# Substitutions in an antibody against a plant epimerase/dehydratase domain

The target was an NAD-dependent epimerase/dehydratase domain-containing protein from flowering plants (Mesangiospermae), possibly one domain of a longer chain. The site spanned helices and adjoining loops, with positively charged side chains beside a hydrophobic patch. The binder was an antibody Fv.

Target sequence: MSKVCVTGAAGYIASWLVKKLLERGCTVHGTLRNLGDEKKAGLLRGLPGAAERLVLFEADIYDAASFEPAIQGCEFVFLVATPLQHNSGSSKVTTH

Starting antibody: VH: QVQLVQSGAEVKKPGASVKVSCKASGYTITEATINWVRQAPGQGLEWMGWIIPFSGYTNYAQKVQGRVTMTADTSTSTAYMDLRSLRSDDTAVYYCARDDPFDDGDSYLYIAVWGQGTTVTVSS VL: DIVMTQTPLSLSVTPGQPASISCKSSQSIVTSNGKTRLYWYLQKPGQPPQLLIYEVSNRASGVPDRFSGSGSGTDFTLKISRVEAEDVGIYYCMQLYKGTSTFGQGTKVEIK

Modelled complex:
Amino acid sequence: MSKVCVTGAAGYIASWLVKKLLERGCTVHGTLRNLGDEKKAGLLRGLPGAAERLVLFEADIYDAASFEPAIQGCEFVFLVATPLQHNSGSSKVTTH
Amino acid sequence: QVQLVQSGAEVKKPGASVKVSCKASGYTITEATINWVRQAPGQGLEWMGWIIPFSGYTNYAQKVQGRVTMTADTSTSTAYMDLRSLRSDDTAVYYCARDDPFDDGDSYLYIAVWGQGTTVTVSS
Amino acid sequence: DIVMTQTPLSLSVTPGQPASISCKSSQSIVTSNGKTRLYWYLQKPGQPPQLLIYEVSNRASGVPDRFSGSGSGTDFTLKISRVEAEDVGIYYCMQLYKGTSTFGQGTKVEIK
């Protein structure tokens, strides 16, 4: 029921989170740095429930604005395996 | 000490099937894609396909599409390649090989860690 | 399928001399975001292949800096600045484009 964004969705921890969220019936917005990477996209698109409820977006963790399309309409944003944060203060980050 | 250890040599007749195993150790098999690559005697390398053990997703080379099934058993950390309707030109050394583990970046090593190879001989 | 053509197919090199191997793809392998998934492997006698170069020009871990890769679009090159005895074997380029891979036919490098 919930719509959730997971950043860096092809990462080891993040991909397990996507899998669990899909199992619970959530709609998931996952971000990848490169949508054209068929192995990373396949990691996620092959999951049960993904055809119906997973949407993948291209986003770069070093460009906060690139995440806006993925975040739209989401109740939660999970930042998994976050690199060093840029200290500009312009980025909204939720860390678990 | 990531290792891929493959099953032993096989001798088959035309029309039979062969199932080669690839046991992964030193990492969790769901972290990375497993590729299968073969090499006929005196010939170059031929990519056959890959499986993503985490999701079960596969992609096969056109030449073997319809005759190959790649699977993984995460509980035993073992990938399998099953090649059916064998022909004499399937005689080769078959390698499993692991990509670098998945992450959220965009620069990766592909087909980085190789098994020792399994010789499959198809003869009448 | 994308055909990868290597030249030369065989190369005999005096120790300490440079070597250069060409790999050409039958079509562009550059993705829409500008990445080029072109790889080089070495298969030493009696061994499985090992990765040397990933994504055109990056050396894999443990690969000496005498190995370098370059190229773009359809034309790629592996160079060895000074060939050593341990460099003997068959060199393969490989592409990954839209989820599938093909290898070049291989270049055998020998010491004379």

Every structure here was modelled, and every effect on binding came from calculation rather than experiment. Residues are numbered sequentially along each chain, without an antibody numbering scheme. Each trial was built on and compared with the incumbent, the best design so far.

## The CDR-H2 and CDR-H3 loops

In trial 1, heavy-chain F54P gave a large predicted loss. The phenylalanine, in CDR-H2, had rested against target S15, W16, K19, L43 and L47, and the variant could not be placed on the target with confidence. Proline is much smaller and constrains the backbone, so it probably could not cover this largely hydrophobic patch.

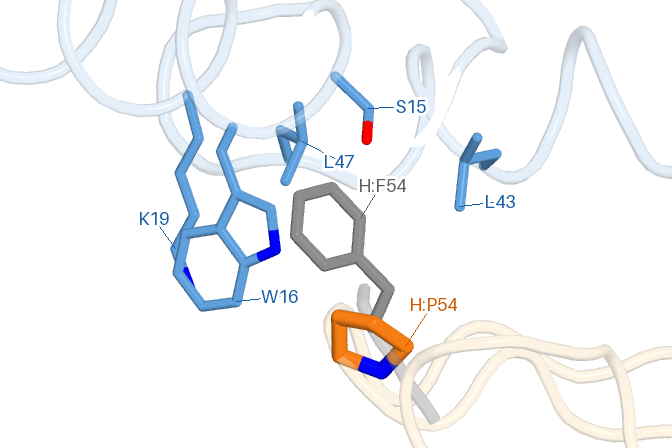
Heavy-chain F54P overlaid on the earlier design's binding position, with the old side chain gray, the new one orange, and target S15, W16, K19, L43 and L47 blue. Here and below, any dashes link polar atoms that lie close in one sampled model; some don't hold up in repeat predictions, and the text doesn't count them.

Trial 2 combined heavy-chain F102H, D104I and G105V in CDR-H3 and ranked worse. F102 had lain against target K39, K40 and L43, D104 had met target G8, and the G105 backbone had hydrogen-bonded to target K40. No reliable complex emerged. A more polar ring at 102 or a stiffer backbone at 105 might have hurt, but the effects could not be separated.

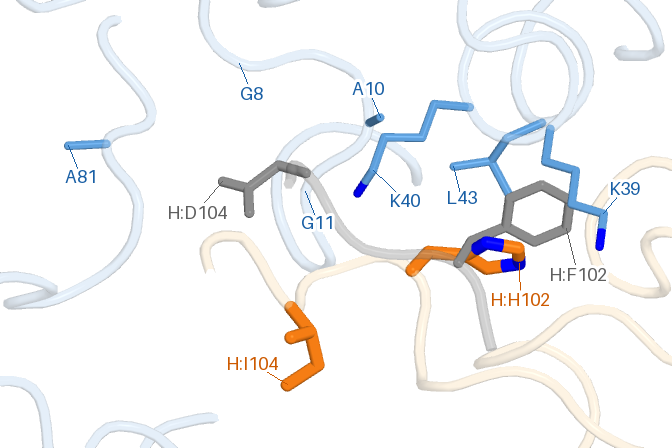
Heavy-chain F102H and D104I near target G8, K39, K40 and L43.

Heavy-chain Y57E, in trial 3, was computed to be strongly unfavorable. This CDR-H2 tyrosine had covered target G42, and without it the binding arrangement was uncertain. Glycine leaves a helix backbone exposed, which likely suited a flat ring better than a charged carboxylate.

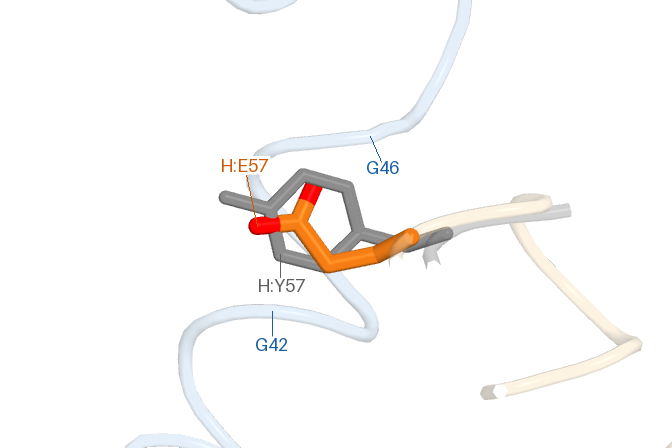
Heavy-chain Y57E beside target G42 and G46.

With heavy-chain T28I, S55A and G105P in trial 4, predicted binding was greatly reduced. T28, in CDR-H1, had only grazed target Y12, whereas S55 had hydrogen-bonded to the backbone of target G42, and G105 to target K40. The model found no convincing fit. Alanine lacks serine's hydroxyl and proline lacks a backbone NH, so either could have removed a polar contact.

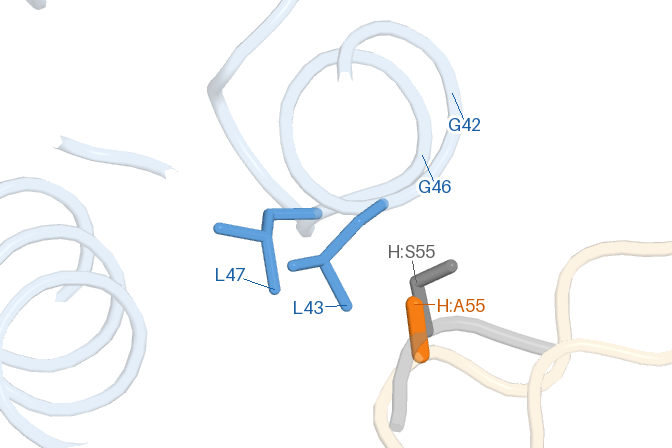
Heavy-chain S55A with target G42, L43, G46 and L47.

Trial 5, heavy-chain I52V, produced a predicted gain and became the incumbent. Isoleucine at this CDR-H2 position had touched target K39, G42 and L43, while valine touched only L43. Heavy-chain S55 gained contact with that leucine, and heavy-chain D106 drew back from target R33. Removing a methyl group may have let the loop settle more comfortably against the helix, even as the residue itself made less contact.

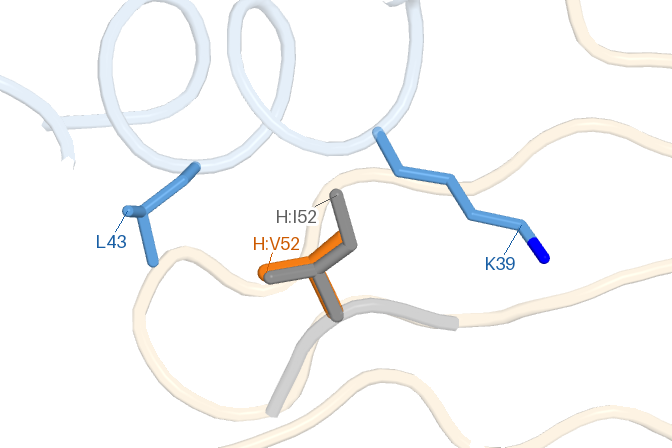
Heavy-chain I52V near target K39 and L43, with the old binder overlaid on the new binding position.

## The charged surface and the neighboring helix

Light-chain L96K ranked far worse in trial 6. The leucine, in CDR-L3, had sat at the edge of target K39, and the variant had no dependable placement. Lysine probably brought like charges together, showing how even a marginal contact might restrict the choice of side chain.

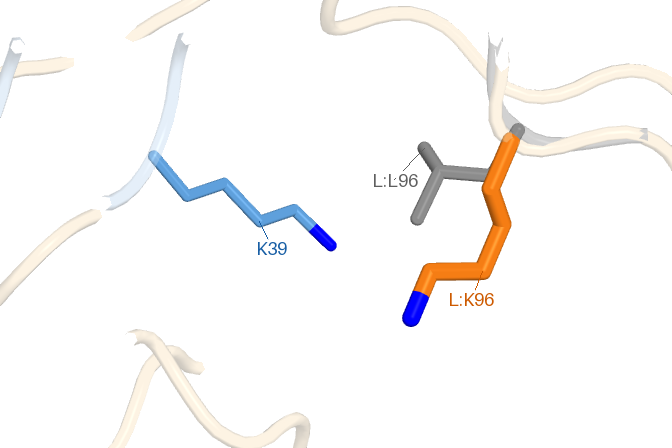
Light-chain L96K and target K39, with the variant overlaid on the earlier design's binding position.

Trial 7 introduced heavy-chain F54D, D100H and D106Y, and the predicted loss was large. The CDR-H3 aspartates D100 and D106 had merely brushed target K92 and R33, respectively. No trustworthy complex was obtained. Putting a carboxylate on the hydrophobic patch under F54 was a plausible cause, although removing acids near basic target residues could also have mattered.

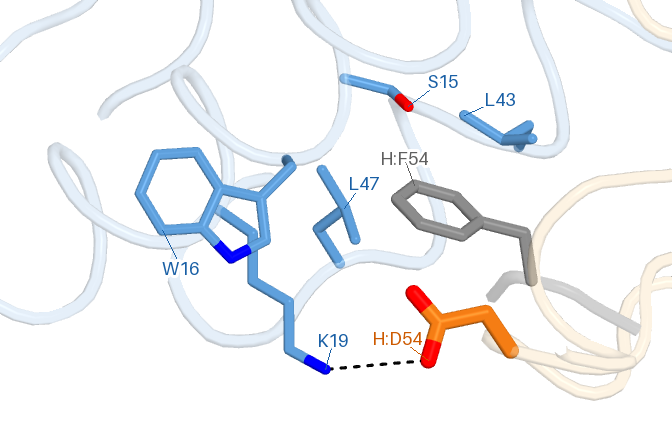
Heavy-chain F54D facing target S15, W16, K19, L43 and L47.

Heavy-chain D106R, alone in trial 8, was expected to make a weaker binder. The aspartate's faint contact with target R33 gave way to an equally faint arginine contact with target K40. The antibody shifted, and K40 lost both its salt bridge to heavy-chain D103 and its hydrogen bond to the heavy-chain G105 backbone. Reversing the charge near this basic surface may have displaced the loop.

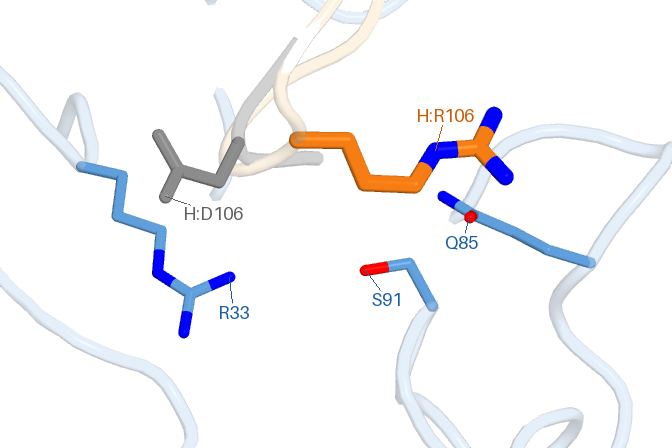
Heavy-chain D106R with target R33, Q85 and S91.

In trial 9, heavy-chain F54L, Y57K and Y110R together were computed to be highly unfavorable. F54 had covered its usual patch and Y57 had lain over target G42 and G46, while Y110, in CDR-H3, had no persistent target contact in the incumbent. The variant's position was unresolved. Both the loss of aromatic surface and the added positive charge were possible causes.

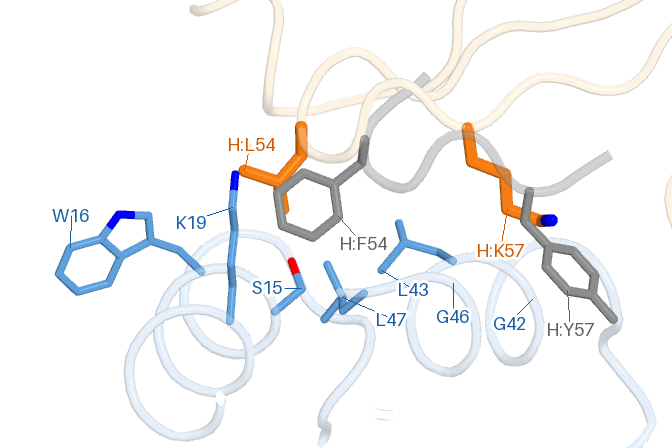
Heavy-chain F54L and Y57K near target W16, K19, G42, L43 and G46.

Heavy-chain L109I left predicted binding essentially unchanged in trial 10. This CDR-H3 leucine had made no lasting target contact, but isoleucine reached target S91 and K92 as the antibody shifted. Heavy-chain R98 also hydrogen-bonded to the target G89 backbone, and heavy-chain D100 to target S90. The added contacts brought no clear advantage, for reasons that were not evident, and L109 was retained.

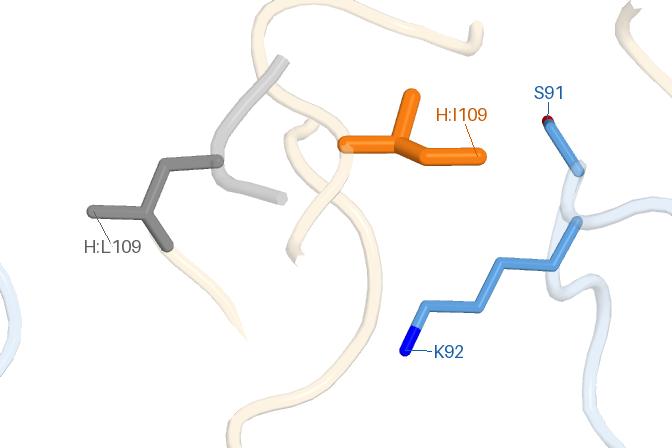
Heavy-chain L109I near target S91 and K92, with the old binder overlaid on the new binding position.

Trial 11 tested heavy-chain S55L, which ranked far worse. In the incumbent, serine had hydrogen-bonded to the backbones of target G42 and L43 and nestled against L43, G46 and L47. The leucine variant could not be positioned reliably. Despite the hydrophobic neighbors, this spot appeared to need a small hydroxyl-bearing residue, consistent with the earlier loss involving alanine.

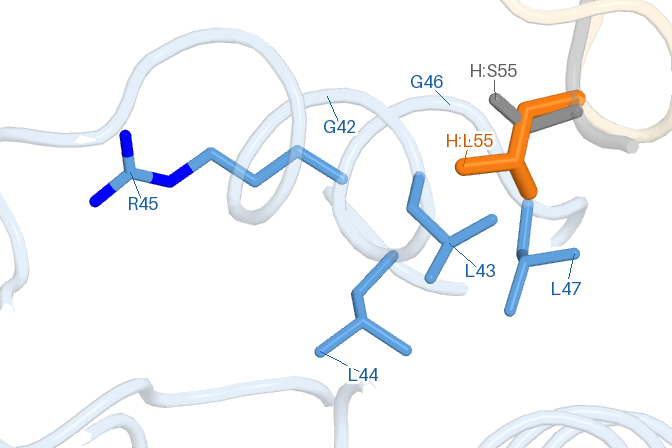
Heavy-chain S55L overlaid on the earlier design's binding position, beside target G42, L43, G46 and L47.

## Around target K39 and K40, and the hydrophobic patch

Heavy-chain T33D and D100S, with light-chain G99Y, gave a large predicted loss in trial 12. T33, in CDR-H1, had leaned on target K39. D100 had skimmed target K92, as G99 in CDR-L3 had skimmed target E38. The complex was poorly defined. An aspartate near lysine might seem attractive, but burying it could have been costly, and tyrosine might have crowded the glycine's space.

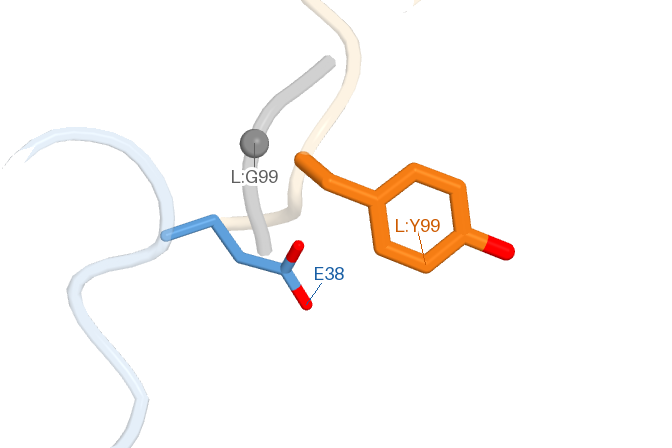
Light-chain G99Y and target E38, with the variant overlaid on the earlier design's binding position.

Heavy-chain T33V, D104E and Y110H gave a large predicted gain in trial 13, and all were carried into the new incumbent. V33 kept the contact with target K39, the longer E104 reached target T82 as well as G8, and H110 lightly met K39. As the antibody shifted, heavy-chain D106 regained target R33, the heavy-chain S107 backbone hydrogen-bonded to target K40, and heavy-chain Y108 hydrogen-bonded to target N34. Heavy-chain N35 lost its hydrogen bond to K39. A better-seated CDR-H3 may have explained the gain, though this trial could not assign it to any one substitution.

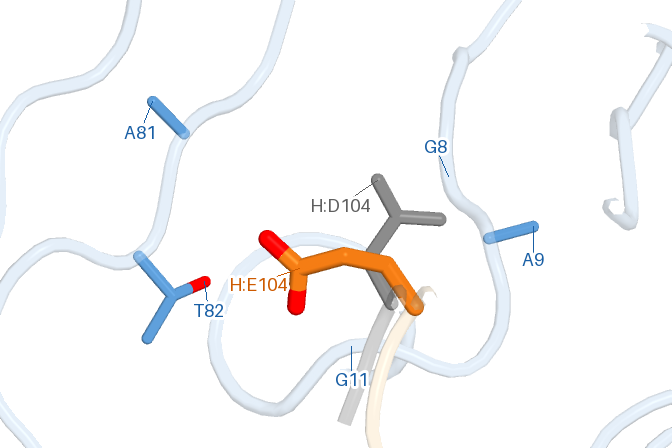
Heavy-chain D104E near target G8, A81 and T82.

Trial 14 paired the heavy-chain reversions E104D and H110Y with light-chain S101G, and predicted binding fell sharply. D104 no longer reached target T82, Y110 pressed against target K39, and light-chain position 101 stayed clear of the target. Light-chain N33 gained a hydrogen bond to target N34, but heavy-chain S107, Y108 and L109 lost theirs to target K40, N34 and K39, respectively. V33 alone thus seemed insufficient, although the light-chain substitution clouded that reading.

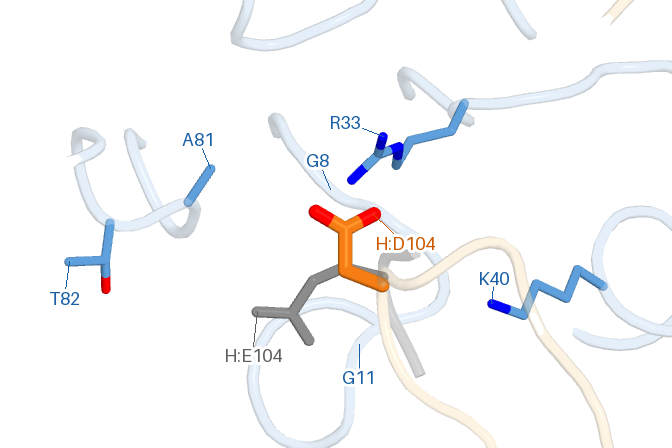
Heavy-chain E104D with target G8, R33, K40 and T82.

Heavy-chain Y108W and H110E, plus light-chain G99R, were expected to make a much weaker binder in trial 15. Y108 had hydrogen-bonded to target N34 and rested on target D37, while H110 and G99 had been at the fringes of target K39 and E38. No credible binding arrangement was found. Tryptophan removed the tyrosine hydroxyl and arginine added bulk, and either might have outweighed any attraction from the new charges.

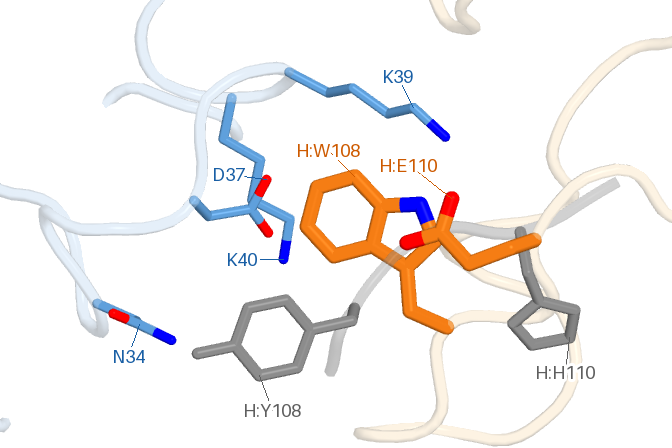
Heavy-chain Y108W and H110E overlaid on the earlier design's binding position, near target N34, D37, K39 and K40.

In trial 16, the single heavy-chain reversion V33T was computed to be strongly unfavorable. Both side chains touched target K39, but with threonine, heavy-chain S107 lost its bond to target K40 and heavy-chain Y108 left target N34 and D37. Light-chain N33 and R37 engaged those last two residues instead, R37 through a salt bridge. This isolated valine's contribution in the incumbent. Since threonine is similar in shape, a methyl group probably suited the lysine's hydrocarbon stem better than a hydroxyl did.

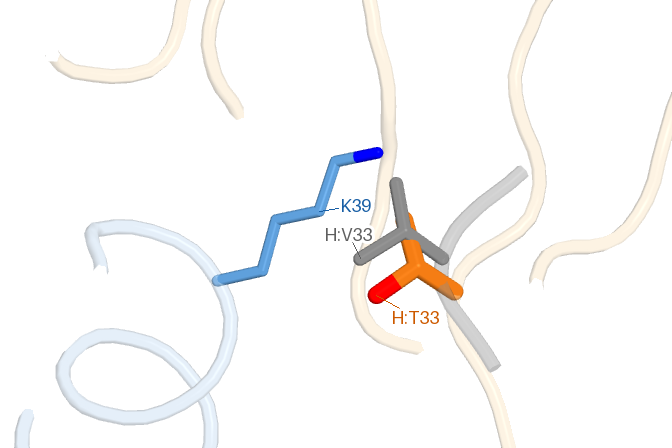
Heavy-chain V33T beside target K39.

Heavy-chain F54L, on its own in trial 17, greatly reduced predicted binding. Leucine kept contact with target S15, K19, L43 and L47 but missed W16. Heavy-chain Y57 also lost target G46, while heavy-chain F102 and L109 lost their contacts with target K39. Together with the proline and aspartate variants, this suggested that the patch needed the reach of an aromatic ring as well as hydrophobicity.

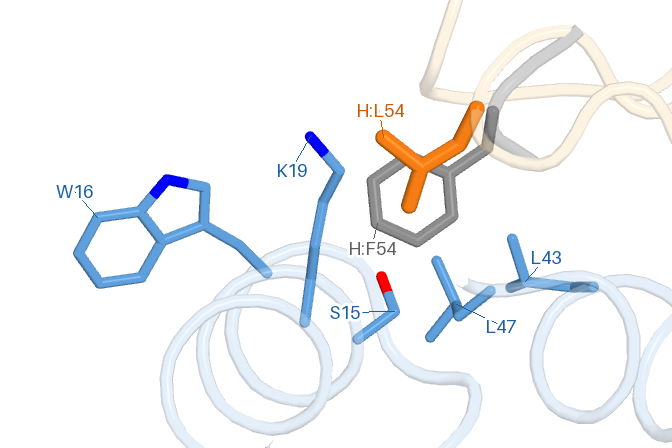
Heavy-chain F54L against target S15, W16, K19, L43 and L47.

## What this target wants from a binder

The best design was that of trial 13, carrying heavy-chain T33V, I52V, D104E and Y110H with the original light chain. It ranked far better than the start, and its modelled interface was of moderate confidence.

Final antibody: VH: QVQLVQSGAEVKKPGASVKVSCKASGYTITEAVINWVRQAPGQGLEWMGWIVPFSGYTNYAQKVQGRVTMTADTSTSTAYMDLRSLRSDDTAVYYCARDDPFDEGDSYLHIAVWGQGTTVTVSS VL: DIVMTQTPLSLSVTPGQPASISCKSSQSIVTSNGKTRLYWYLQKPGQPPQLLIYEVSNRASGVPDRFSGSGSGTDFTLKISRVEAEDVGIYYCMQLYKGTSTFGQGTKVEIK

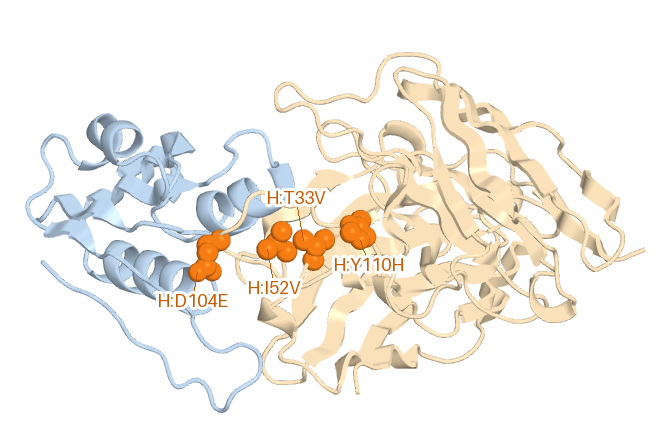
The whole final complex, with the target pale blue, the antibody pale orange, and side chains that differ from the start as orange spheres.

Along the target's helices, the predictions favored a close-fitting heavy-chain CDR-H2: aromatic F54 on the patch around W16 and L43, compact V52 against L43, small polar S55 bonding to the backbone, and flat Y57 over G42 and G46.

Around target K39 and K40, they favored nonpolar contact with the lysine stems and polar partners for the charged tips. In the final heavy chain, V33, W50 and F102 supplied the nonpolar surface, while D99, D103 and D106 formed salt bridges with target K39, K40 and R33, respectively. The CDR-H3 backbone added hydrogen bonds to both lysines, and Y108 engaged target N34 and D37. E104 and H110 were favored as part of a combination, with their separate effects unresolved.

The predictions argued against losing the ring at heavy-chain 54, adding bulk at 55, placing an acid at 57 or restoring threonine at 33. They also disfavored positive charge at heavy-chain 106 or light-chain 96, both close to the target's basic residues.